An isoleucine at the start of a helix, beside a strand rich in aromatic residues, marks the binding site on our target, an archaeal DUF5678 domain-containing protein. Everything said here about structures and binding comes from computation, not measurement.

Target sequence: MNLQEEIAKSEEAYQENKENLEREYLGKIVAFCEKELVAIGDTIDQTLKAAEKKYPEKTFYFRRIGKNPTCGYIL

Starting design, a 79-residue minibinder: MSEKELIEEGFLVLKELFGDKDIELVAAKLIGENLVKQKLIVKKDGETSEKNFLMKRKEEDESKKEYEWEIFANKNFKF

The binder's first helix lies against target I44, while its fourth strand pairs with target F60 and F62 through backbone hydrogen bonds. Mutations are always in the binder. Each variant is compared with the baseline, the best design so far.

Problem. Binder L17 packs on target I29, I44 and R64, while E70, I71 and F72 cover target I7, E11, I44, Y61 and F62. What do L17→R, E70→P, I71→G and F72→L do?

Solution. The variant ranks far worse, with no reliable pose. Arginine brings charge to a hydrophobic patch, and proline and glycine tend to destabilize strands, so several causes are plausible.

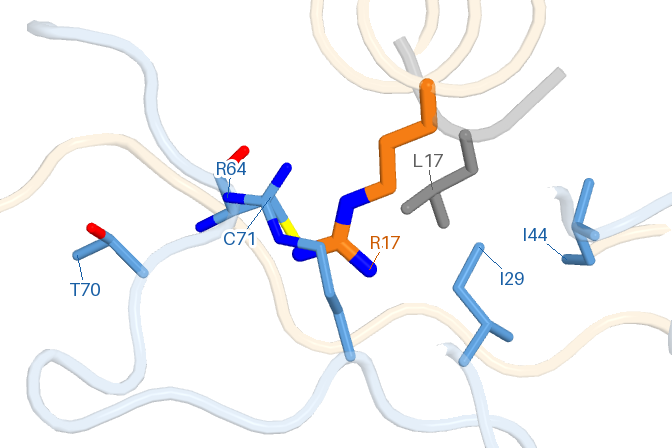
L17→R laid onto the starting pose near target I29, I44 and R64, with the old side chain gray, the new one orange and target residues blue. The close-ups each come from a single predicted structure, whose polar contacts are dashed; only those that persist from model to model count as bonds in the text.

Problem. Binder F18 rests on target I44 and D45, E66 hydrogen-bonds to target N68, E68 pairs with target R63, and E70 touches target Y61 and E11. How do F18→L, E66→N, E68→H and E70→K fare?

Solution. Predicted affinity decreases. K70 gains a salt bridge to target E11 but sits near the positive R63, whose bridge to binder position 68 disappears. That trade may be poor, though the smaller L18 could also contribute.

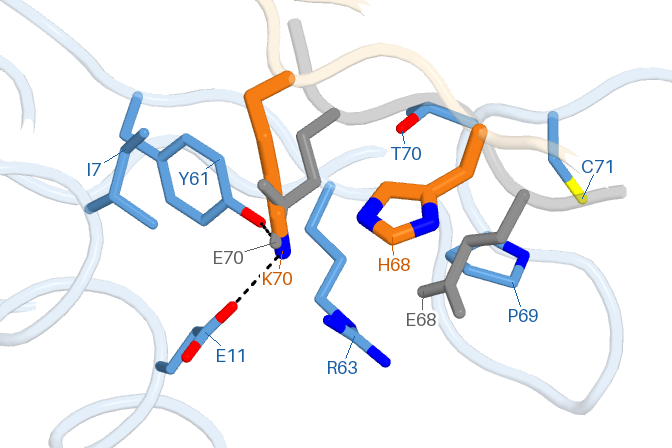
E70→K and E68→H with target E11, Y61, R63 and C71.

Problem. Binder E60 and K65 have no steady target contact, and Y67 grazes target T70 and C71. What follows from E60→N, K65→V and Y67→M?

Solution. The ranking holds about level, and the baseline stays. M67 forms a backbone hydrogen bond with target G72, while N60 and V65 only brush the target. These peripheral contacts seem to matter little.

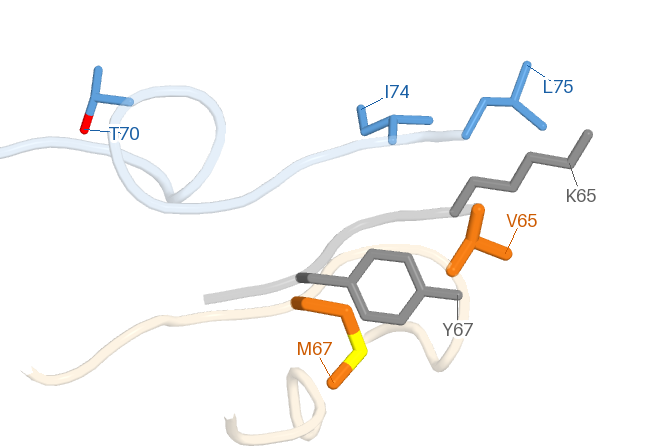
Y67→M and K65→V near target T70, I74 and L75.

Problem. Binder F18 and I71 both pack on target I44, E68 pairs with target R63, and N74 hydrogen-bonds to target T59. What about F18→K, E68→Y, I71→S and N74→Y?

Solution. The calculation strongly disfavors them and finds no dependable pose. Replacing both hydrophobic partners of target I44 with polar residues is a likely cause, though untested alone.

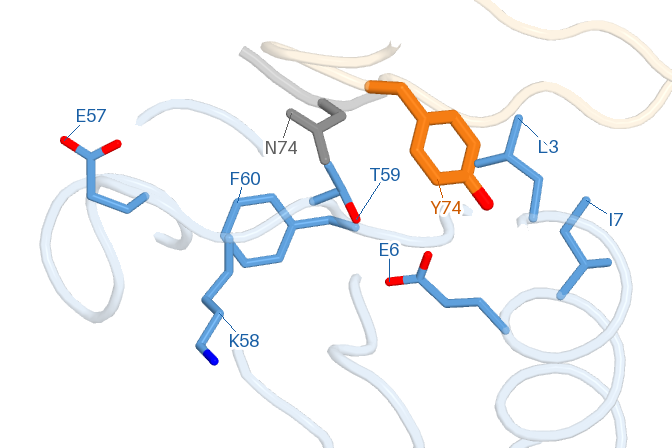
N74→Y near target E57, K58, T59 and F60.

Problem. Binder F18 lies on target I44 and D45, and K75 skims target E52 and P56. How does the design take F18→E and K75→A?

Solution. They are predicted to impair binding severely, leaving the pose uncertain. Glutamate probably covers target I44 poorly and repels the neighboring D45.

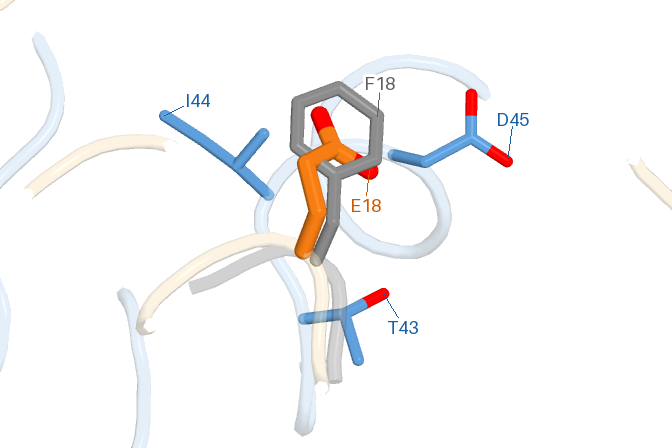
F18→E beside target T43, I44 and D45.

Problem. Binder E9 packs on target Y73, E16 pairs with target R64, and L17 contacts target I29, I44 and R64. What comes of E9→N, E16→D and L17→M?

Solution. Predicted affinity is about unchanged, so none is kept. D16 preserves the salt bridge, M17 still packs on target I29 and I44, and N9 just grazes target Y73. Conserving charge at 16 and hydrophobicity at 17 seems sufficient.

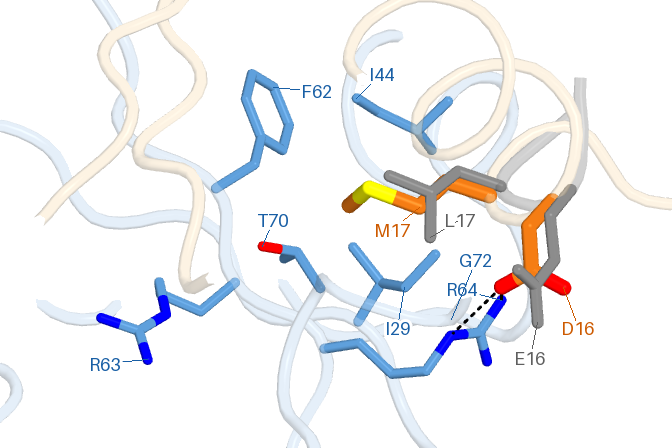
L17→M and E16→D with target I29, I44 and R64.

Problem. Binder E9 touches target Y73, R57 has no steady partner, F72 packs on target I7 and Y61, and A73 on target L48 and F62. What do E9→V, R57→M, F72→G and A73→I bring?

Solution. This variant ranks far worse, and no pose is trustworthy. Glycine removes the side chain covering target I7 and Y61, while branched isoleucine may crowd the paired strands.

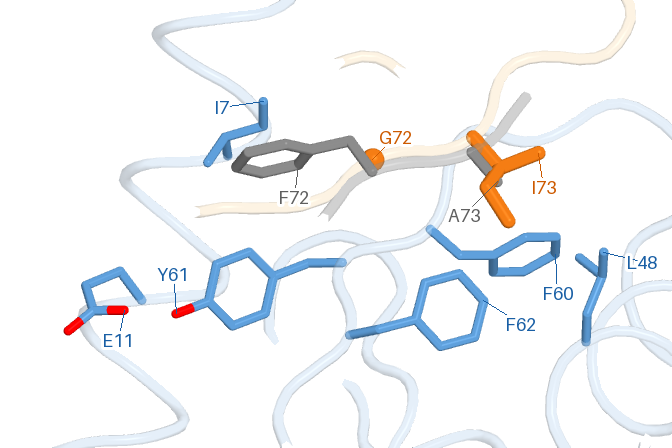
A73→I and F72→G among target I7, L48, Y61 and F62.

Problem. Binder F18 contacts target I44 and D45, A73 contacts target L48 and F62, Y67 grazes target T70 and C71, and E60 has no steady partner. How do F18→W, E60→V, Y67→H and A73→V compare?

Solution. They are expected to reduce affinity. W18 and V73 keep the same partners, and H67 packs on target T70. Extra bulk may fit poorly, but the contacts do not explain the decline.

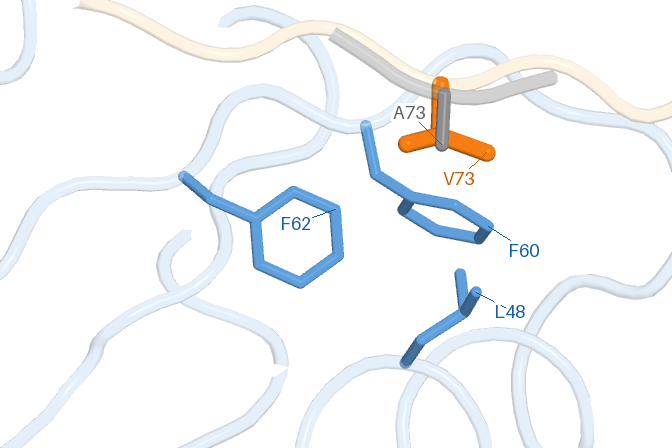
A73→V against target L48, F60 and F62.

Problem. Binder E9 rests on target Y73, and K51 on target L48. What is the effect of E9→P and K51→R?

Solution. The calculation has no clear preference, and the baseline stands. R51 keeps target L48 and adds salt bridges to target D45 and E52, while P9 loses its contact. Either these changes offset each other or neither matters much.

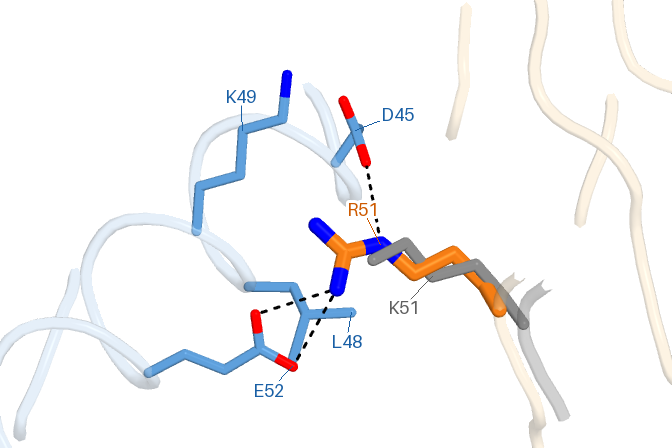
K51→R with target D45, L48 and E52.

Problem. Binder F18 packs on target I44 and D45, K51 and A73 on target L48, and A73 also on target F62; K56 has no steady contact. What happens with F18→Y, K51→R, K56→H and A73→Q?

Solution. Predicted affinity increases, and all four mutations enter the baseline. Y18 retains its partners, and R51 pairs with target E52. Q73 loses target F62 but keeps L48 and the backbone bond to F60, while binder N74 gains a hydrogen bond to the backbone of target E57. Added polar contacts around preserved packing may help, although R51 brought no gain in the previous variant.

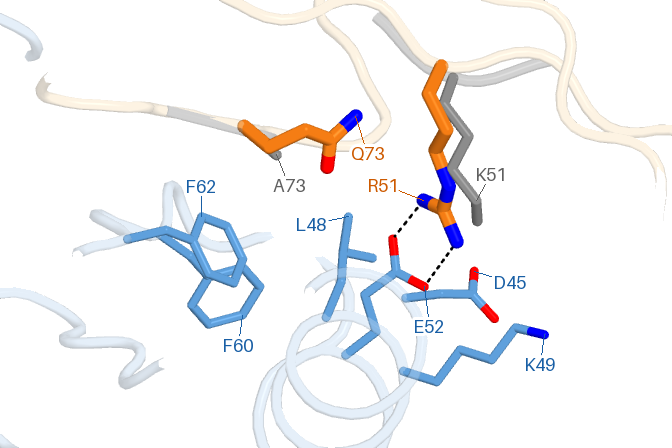
A73→Q and K51→R near target L48, E52, F60 and F62.

Problem. Binder E16 pairs with target R64, and N74 hydrogen-bonds to target E57 and T59. Where do E16→M and N74→G lead?

Solution. The variant ranks about the same and is set aside. Those polar bonds vanish, but M16 packs on target P69 and Y73, and binder F77 on target T59. The new packing may compensate.

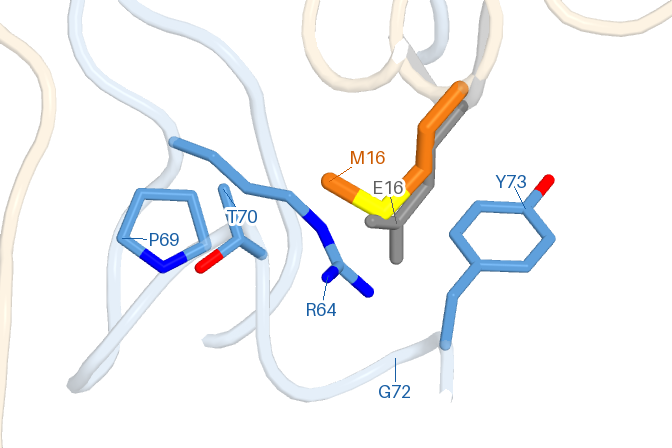
E16→M near target R64, P69 and Y73.

Problem. Binder V13 has no steady contact in this baseline, F53 grazes target I44 and L48, and F77 brushes target L3 and T59. What do V13→I, F53→Y and F77→R change?

Solution. Expected affinity hardly moves, and nothing is kept. Y53 packs on target I44 and binder F72 gains contacts, but binder R51 loses its bridge to target E52. Gains and losses may balance.

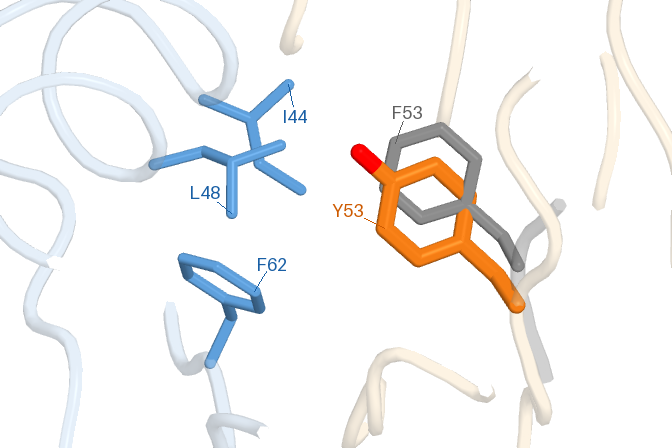
F53→Y beside target I44, L48 and F62.

Problem. Binder L17 packs on target I29, I44 and R64, whereas binder L35 and D45 have no steady target contact. How do L17→M, L35→F and D45→N perform?

Solution. The calculation favors them, and all three join the baseline. M17 keeps target I29 and I44, while F35 and N45 make no steady contact. The contacts offer no explanation, and M17 appeared earlier in a neutral variant, so an effect on the binder's own fold is possible.

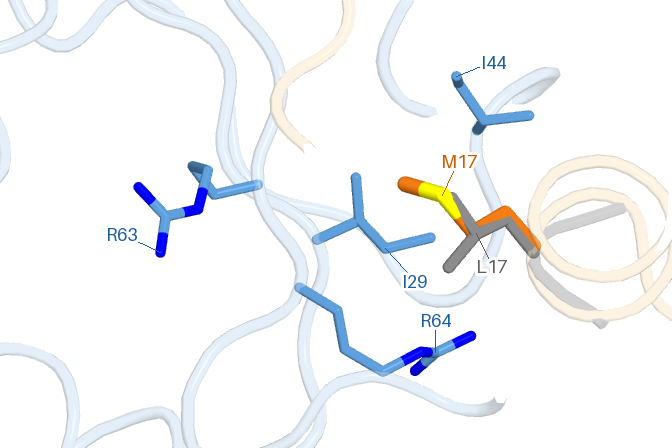
L17→M with target I29, I44 and R64.

Problem. Binder M17 packs on target I29 and I44, and E62 lacks a steady partner. What results from M17→D and E62→Y?

Solution. The pair is predicted to impair binding. D17 forms a salt bridge with target R64, but binder E16 loses its own. The bridge merely changes hands, and placing a carboxylate against two isoleucines is probably costly.

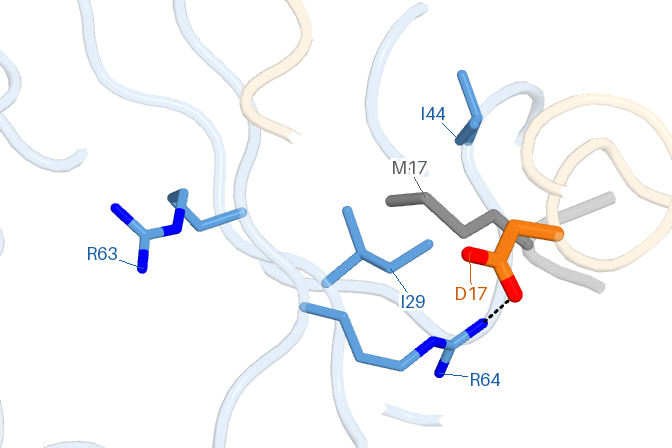
M17→D among target I29, I44 and R64.

Problem. Binder E68 touches target R63, E70 hydrogen-bonds to target Y61, Q73 contacts target L48 and F60, and N76 grazes target E57. What about E68→D, E70→L, Q73→N and N76→G?

Solution. Predicted affinity decreases sharply, although D68 pairs with target R63 and N73 adds a hydrogen bond to target F60. L70 cannot hydrogen-bond to target Y61, binder I71 leaves target I44, and binder N74 loses its bonds to target E57 and T59. The strand may be seated less well overall.

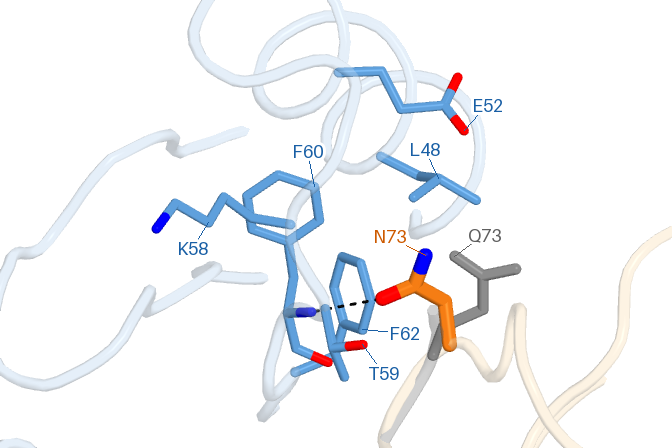
Q73→N near target L48, F60 and F62.

Problem. Binder F72 packs on target I7 and Y61, and E62 has no steady contact. How do E62→D and F72→L turn out?

Solution. They are expected to enhance affinity, and both are carried forward. L72 contacts target L3 as well as I7 and Y61, and binder E60 gains a hydrogen bond to target Q15. Leucine may fit this patch better, though D62 could act indirectly. The first variant also contained L72, so its other mutations probably caused that collapse.

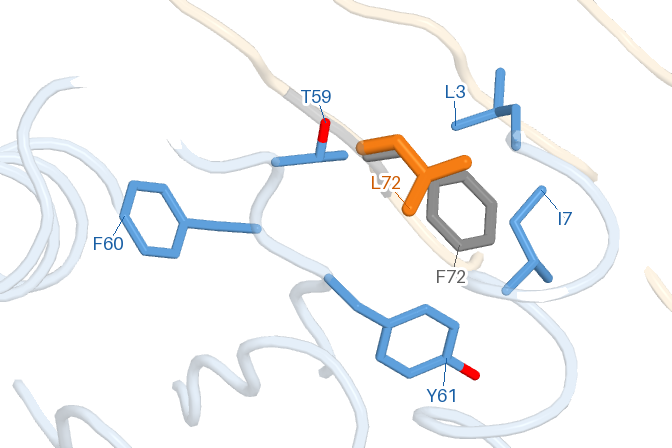
F72→L against target L3, I7 and Y61.

Problem. Binder E16 pairs with target R64, K44 sits near target K49, F53 grazes target I44, and E68 brushes target R63. What do E16→Y, K44→I, F53→Y and E68→H do?

Solution. The variant ranks worse. Binder I44 removes a like-charge pairing and packs on target D45, but binder K21 loses its salt bridge there, and Y16 cannot pair with target R64. Losing both bridges may outweigh the added packing, since losing the one to R64 was tolerated earlier.

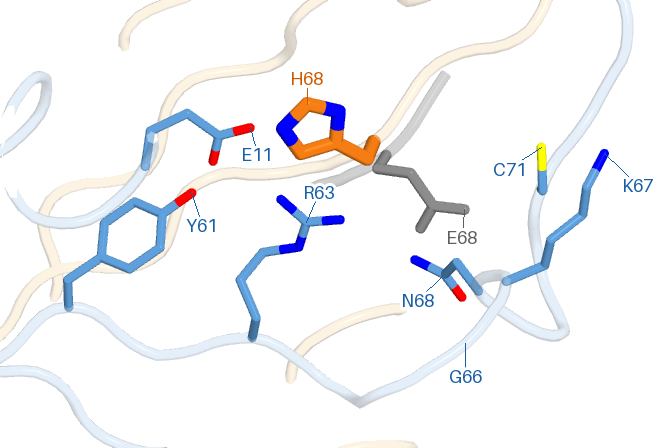
E68→H near target E11, Y61 and R63.

Problem. Binder L72 packs on target L3, I7 and Y61, and Q73 contacts target L48 and F60. What happens when L72→F and Q73→A restore the starting residues?

Solution. The calculation disfavors the reversal. F72 misses target L3, and the hydrogen bonds to target Q15 and the E57 backbone disappear, though A73 keeps the partners of Q73. This supports leucine and glutamine together without separating their effects.

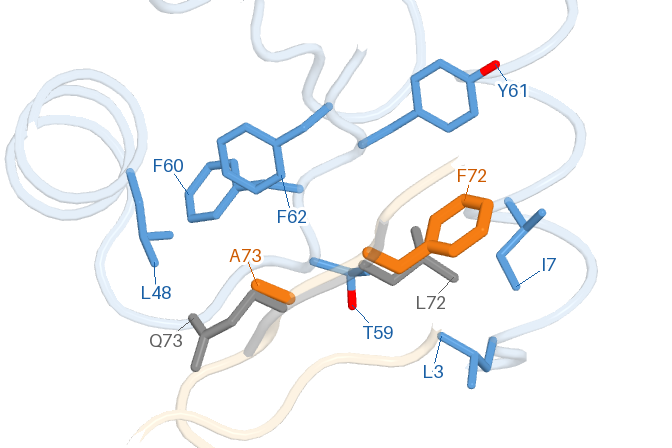
Q73→A and L72→F with target L3, I7, L48 and Y61.

The best design is therefore the baseline formed by E62→D and F72→L, which also carries L17→M, F18→Y, L35→F, D45→N, K51→R, K56→H and A73→Q. It ranks far better than the start, with a confidently predicted interface.

Final design: MSEKELIEEGFLVLKEMYGDKDIELVAAKLIGENFVKQKLIVKKNGETSERNFLMHRKEEDDSKKEYEWEILQNKNFKF

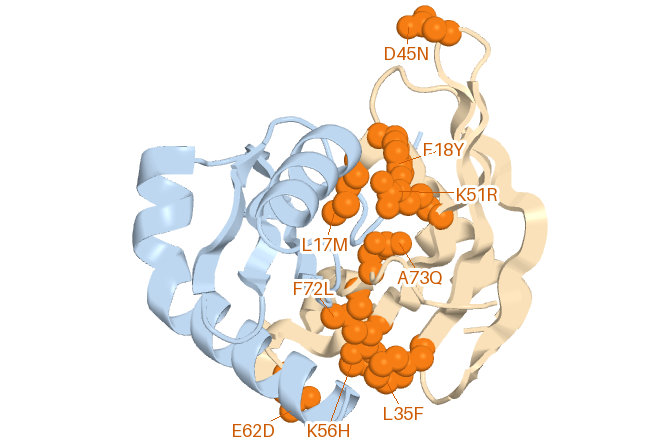
The final complex, with the target pale blue, the binder pale orange and side chains that differ from the start as orange spheres.

The predictions favor a binder that pairs a strand with target F60 and F62 and surrounds target I44 with hydrophobic side chains: methionine or leucine at binder position 17, tyrosine or phenylalanine at 18, and isoleucine at 71. They favor leucine at 72, facing target L3, I7 and Y61, alongside glutamine at 73, facing target L48. Around this core, the best design has binder E70 hydrogen-bonding to target Y61, and binder E16, K21 and R51 pairing with target R64, D45 and E52, although an extra salt bridge does not guarantee a gain.

Because mutations came in groups, the cautions are inferences. The predictions argue against charge at binder position 17 or 18, glycine or proline in the pairing strand, a small polar residue at 71, and valine or isoleucine at 73.